Interviewer: The target is competence protein ComFB.

Target sequence: MAKPILKNVTEEIVLGLVRFLLQSPDYQTFCDCDDCQMTIASEALNNLPTYYVSSNDAREEAFIALKAPEQLEKINKRIITAIHTAGKKTNHKN

Starting minibinder: LEDLIDDFFDFLAKKRNEILNSDKYKEFKKNFDKESEKLSDEIISFFEKKIKNLSDDDKKYFENYMDVFLKSFIQLLKRRIFHH

Designer: All structures and binding outcomes here are predictions from modelled complexes, not measurements.

Interviewer: Suppose Arg16Phe is introduced into the binder's first helix. What happens to binding?

Designer: Probably little change. Phenylalanine gives up arginine's hydrogen bond to the target's Gln23 backbone, but keeps contact with its Ser24 and Pro25 and adds Phe20. The exchange may roughly balance.

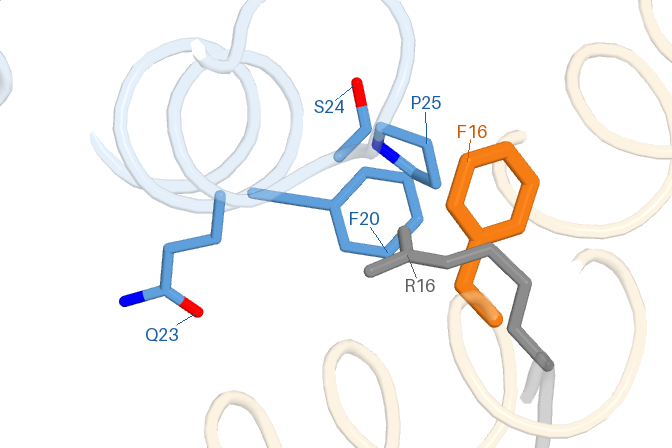
Arg16Phe, with the old side chain gray, the new one orange, and target Phe20, Gln23, Ser24 and Pro25 blue. Here and below, any dashes link polar atoms that lie close in one sampled model; the text counts only contacts that most of the models share.

Interviewer: Which way do Asp41Lys in helix 3 and Gln75Leu in helix 4 shift affinity?

Designer: Likely neither way. Position 41 makes no lasting target contact with either charge. Binder Gln75 only grazes target Pro69, Leu72, Glu73 and Asn76, while leucine settles against that Leu72 without evident benefit.

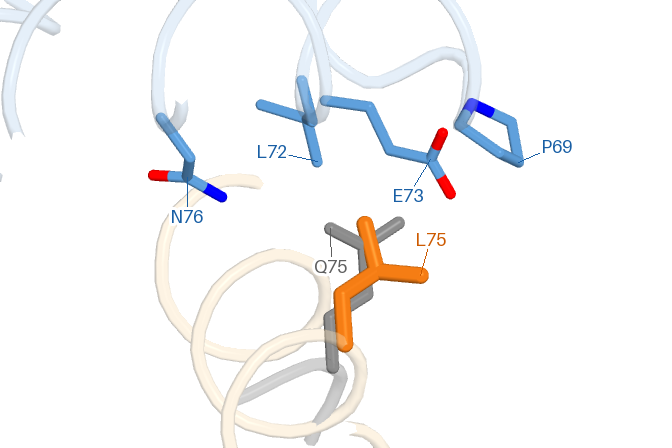
Gln75Leu beside target Pro69, Leu72, Glu73 and Asn76.

Interviewer: Could Arg16Tyr cost the binder some grip?

Designer: No, the predicted grip stays about the same. The hydrogen bond to the target's Gln23 backbone goes, but tyrosine meets target Phe20 and hydrogen-bonds to Asp26, which may compensate.

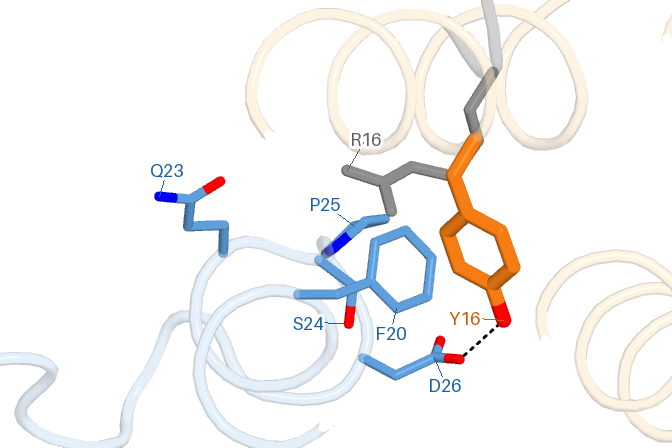
Arg16Tyr with target Phe20 and Gln23 through Asp26.

Interviewer: Do Lys71Val and Arg80Lys, both in helix 4, compromise recognition?

Designer: No, modelled recognition is essentially unaffected. Valine removes a positive charge near target Lys67 and touches target Leu72, while the new lysine forms a salt bridge with target Asp26. Both look helpful, so the contacts don't explain the lack of gain.

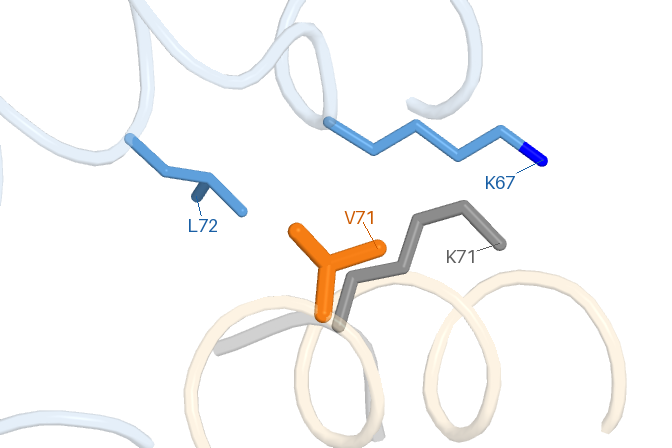
Lys71Val near target Lys67 and Leu72.

Interviewer: Suppose the next step puts Phe69His into helix 4. What happens?

Designer: Binding probably weakens greatly. The parent's phenylalanine lies against target Ile13, Gly16 and Leu17, whereas the variant cannot be placed reliably. I infer that this nonpolar patch suits the smaller, more polar histidine poorly.

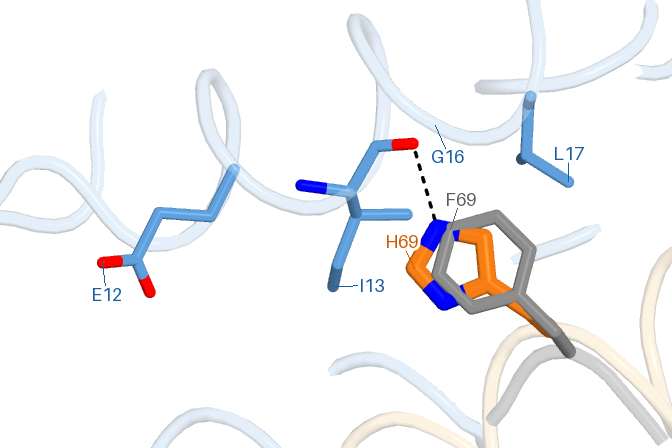
Phe69His with target Glu12, Ile13, Gly16 and Leu17.

Interviewer: In which direction does Arg80Lys alone move affinity?

Designer: Likely neither. Arginine only brushes target Asp26 and lysine forms a salt bridge with it, but binder Leu76 loses contact with target Phe20, possibly offsetting that.

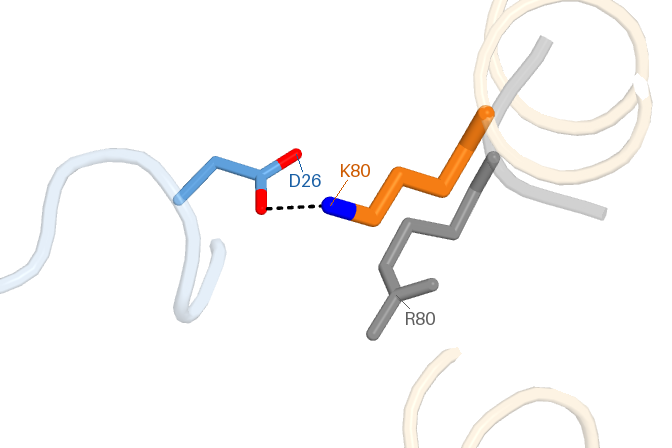
Arg80Lys beside target Asp26.

Interviewer: Could Arg16Ile with Val68Phe loosen the grip?

Designer: Yes, the predicted grip loosens. Isoleucine loses the hydrogen bond to target Gln23 and hardly reaches the neighbouring loop. In helix 4, phenylalanine keeps valine's contacts with target Ile13 and Phe63 and adds Leu66, Lys67 and Leu72. Lost loop contact or crowding could be responsible, but neither mutation is isolated.

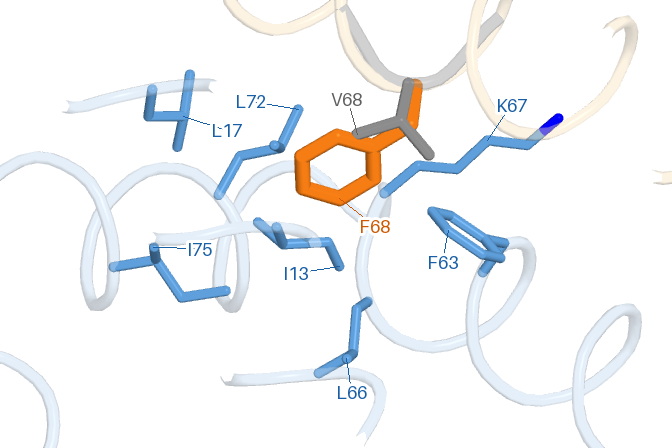
Val68Phe among target Ile13, Phe63, Leu66, Lys67 and Leu72.

Interviewer: Does Asn64Lys in helix 4 compromise recognition?

Designer: Yes, predicted recognition suffers. Lysine retains asparagine's contact with target Phe63 and also reaches target Glu60, so the contacts offer no clear reason.

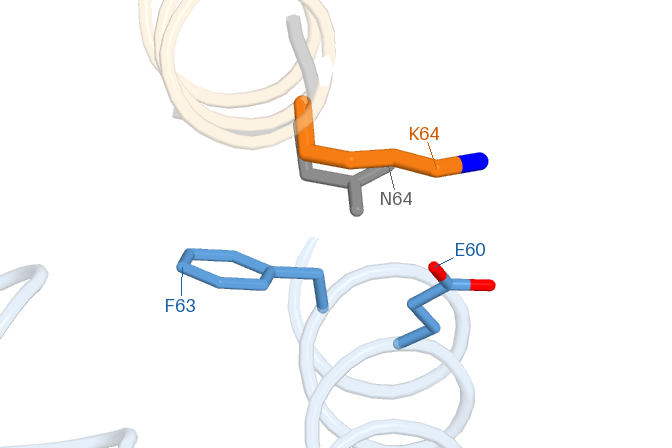
Asn64Lys with target Glu60 and Phe63.

Interviewer: What if Arg79Met goes into that helix?

Designer: Binding probably changes little. Both side chains merely skim target Ile80, suggesting a peripheral position. The starting design remains the parent.

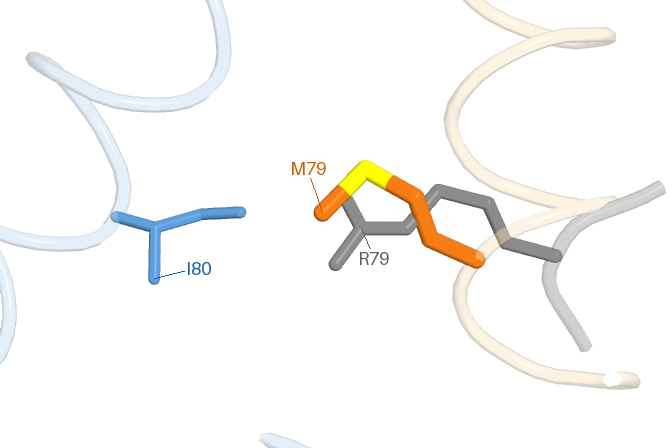
Arg79Met near target Ile80.

Interviewer: Predict how Phe9Ile in helix 1 shifts affinity.

Designer: Sharply upward in the prediction, and this variant becomes the parent. Isoleucine touches the same target residues as phenylalanine: Gly16, Arg19 and Phe20. Nearby, however, binder Asp10 gains a salt bridge to target Arg19 and a hydrogen bond to target Gln23, and binder Ala13 meets target Phe20. The smaller side chain may let the helix sit closer. That apparently outweighs losing binder Tyr61's hydrogen bond to target Glu12 and binder Leu76's contact with target Leu21.

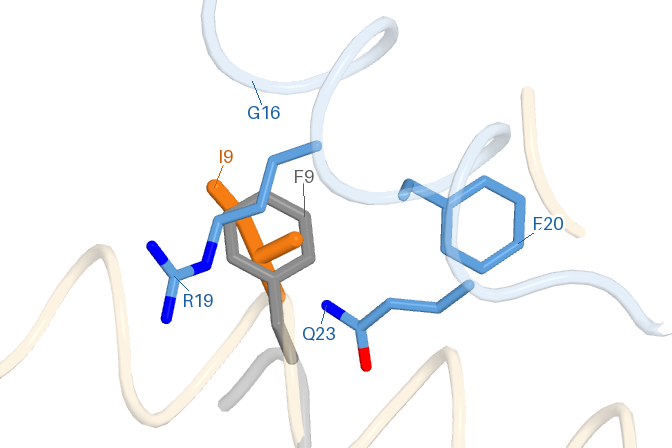
Phe9Ile with target Gly16, Arg19, Phe20 and Gln23.

Interviewer: Could Leu76Tyr in helix 4 cost this parent some grip?

Designer: Yes, the modelled grip loosens. Leucine rests against target Phe20 and Asn76. Tyrosine instead touches target Leu21 and hydrogen-bonds to Ser24 and Asp26. Those bonds compete with water and may not repay the lost packing.

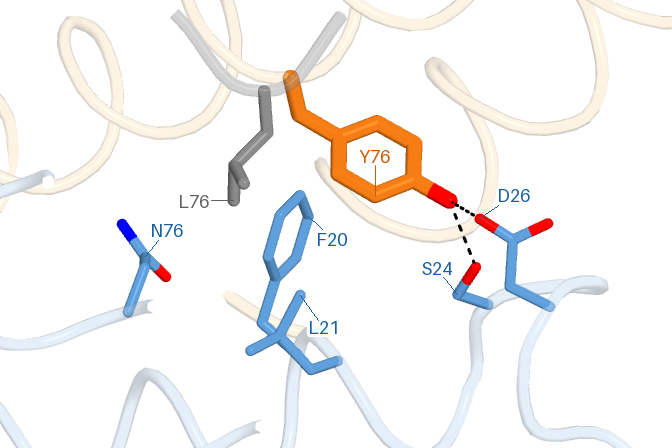
Leu76Tyr among target Phe20, Leu21, Ser24, Asp26 and Asn76.

Interviewer: Do Asn64Pro and Phe69Lys compromise recognition?

Designer: Yes, predicted recognition suffers severely. No dependable bound arrangement emerges, whereas the parent's asparagine touches target Phe63 and its phenylalanine covers target Ile13, Gly16 and Leu17. Proline could disrupt helix 4 and lysine could put charge on a nonpolar patch, but this step cannot separate them.

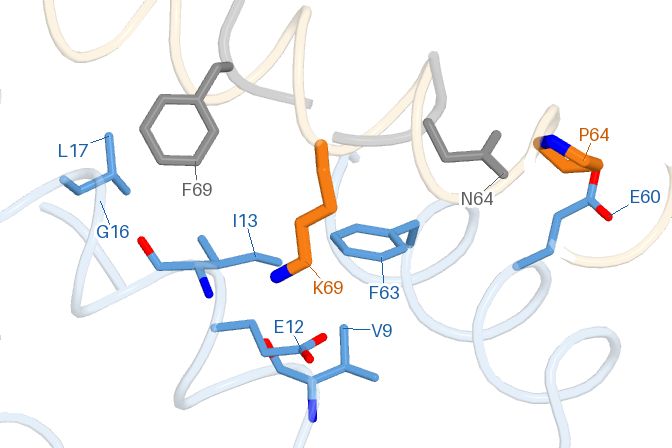
Phe69Lys and Asn64Pro, overlaid on the parent's pose, with target Ile13, Gly16, Leu17, Glu60 and Phe63.

Interviewer: Suppose Arg16Tyr and Tyr61Phe come in together. What follows?

Designer: Probably little change in binding. Tyrosine at 16 trades hydrogen bonds to the target's Phe20 and Gln23 backbone for contact with its Pro25. In helix 4, either ring at 61 touches target Glu12, Arg59 and Phe63, so that hydroxyl seems dispensable here.

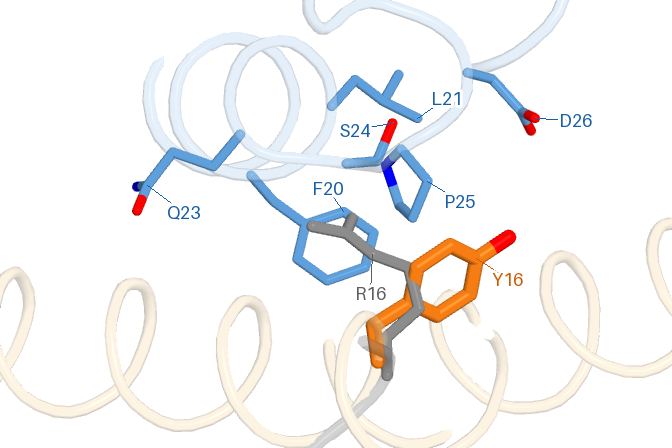
Arg16Tyr beside target Phe20, Gln23, Ser24 and Pro25.

Interviewer: Which way does Leu12Tyr in helix 1 move affinity?

Designer: Likely far downward. Both residues touch target Phe20, but with tyrosine, binder Leu76 loses that ring and binder Ser72 loses target Leu72. Despite new hydrogen bonds from binder Tyr61 and Tyr65 to target Glu12, the bulkier side chain may disturb the fit around target Phe20.

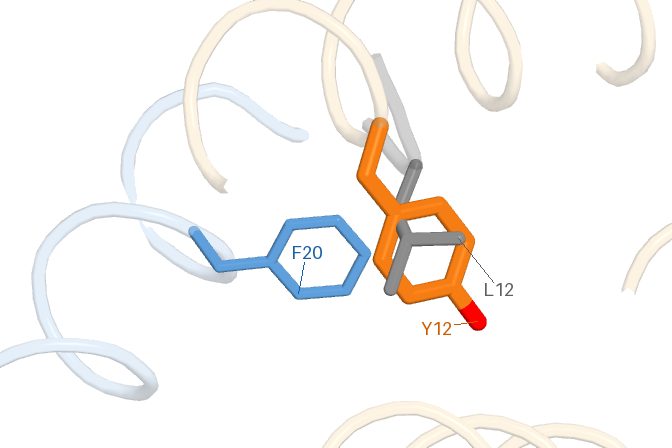
Leu12Tyr next to target Phe20.

Interviewer: Could Lys60Ala in helix 4 cost some grip?

Designer: No, the expected grip stays much as before. Alanine loses lysine's salt bridge with target Glu60 and makes no lasting contact, suggesting that this charge pair contributes little.

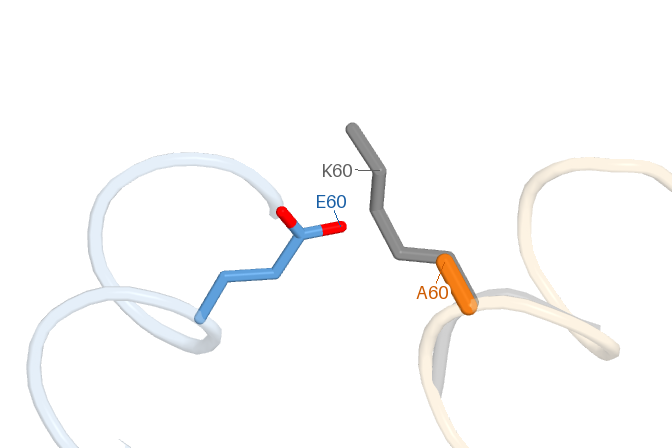
Lys60Ala near target Glu60.

Interviewer: Do Leu12Met and Asn21Gln, both in helix 1, compromise recognition?

Designer: No, predicted recognition improves, and both mutations are kept. Methionine preserves leucine's contact with target Phe20, and glutamine just grazes target Pro25, where asparagine has no steady partner. Binder Phe69 shifts from target Ile13 to Phe20, binder Ser72 meets target Leu17, and binder Tyr61 regains its hydrogen bond to target Glu12, although binder Arg79 loses a salt bridge with target Glu73. Flexible methionine may fit where rigid tyrosine struggles, but neither mutation can take sole credit.

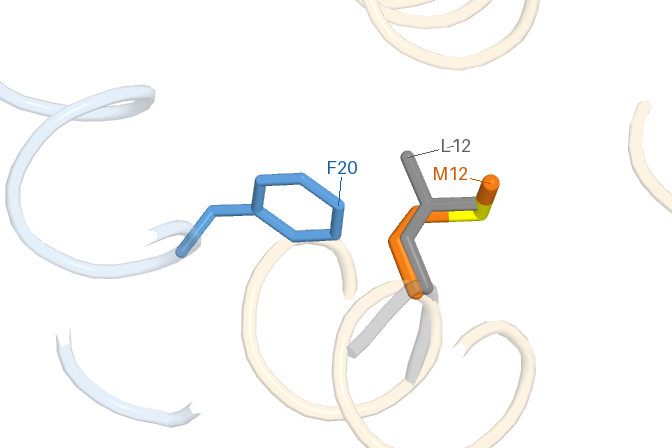
Leu12Met next to target Phe20.

Interviewer: Which design is best overall?

Designer: The one carrying Phe9Ile, Leu12Met and Asn21Gln. It is predicted to bind far better than the start, with a confidently modelled interface.

Its sequence: LEDLIDDFIDFMAKKRNEILQSDKYKEFKKNFDKESEKLSDEIISFFEKKIKNLSDDDKKYFENYMDVFLKSFIQLLKRRIFHH

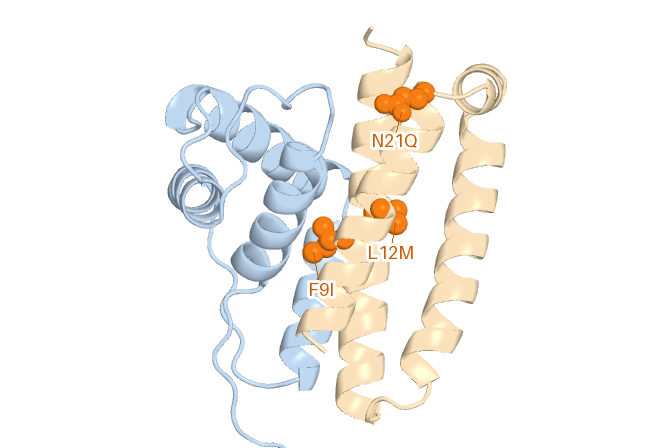
The final complex, with the target pale blue, the binder pale orange, and the Phe9Ile, Leu12Met and Asn21Gln side chains as orange spheres.

Interviewer: What does this target want from a binder?

Designer: The predictions favor nonpolar side chains of the right size around target Gly16, Leu17 and Phe20. On the binder, that means compact Ile9, flexible Met12 and small Ala13 in helix 1, with Phe69, Phe73 and Leu76 in helix 4. Binder Tyr61, Asn64 and Val68 cover target Phe63, while binder Asp6 and Asp10 pair with target Arg19.

They disfavor tyrosine at binder positions 12 and 76, histidine at 69 and lysine at 64, as well as the pairs Asn64Pro with Phe69Lys and Arg16Ile with Val68Phe. Aromatic rings at binder position 16 are tolerated, and adding or removing outlying salt bridges makes little predicted difference. The fit of the central hydrophobic patch appears to matter more than extra contacts at its edge.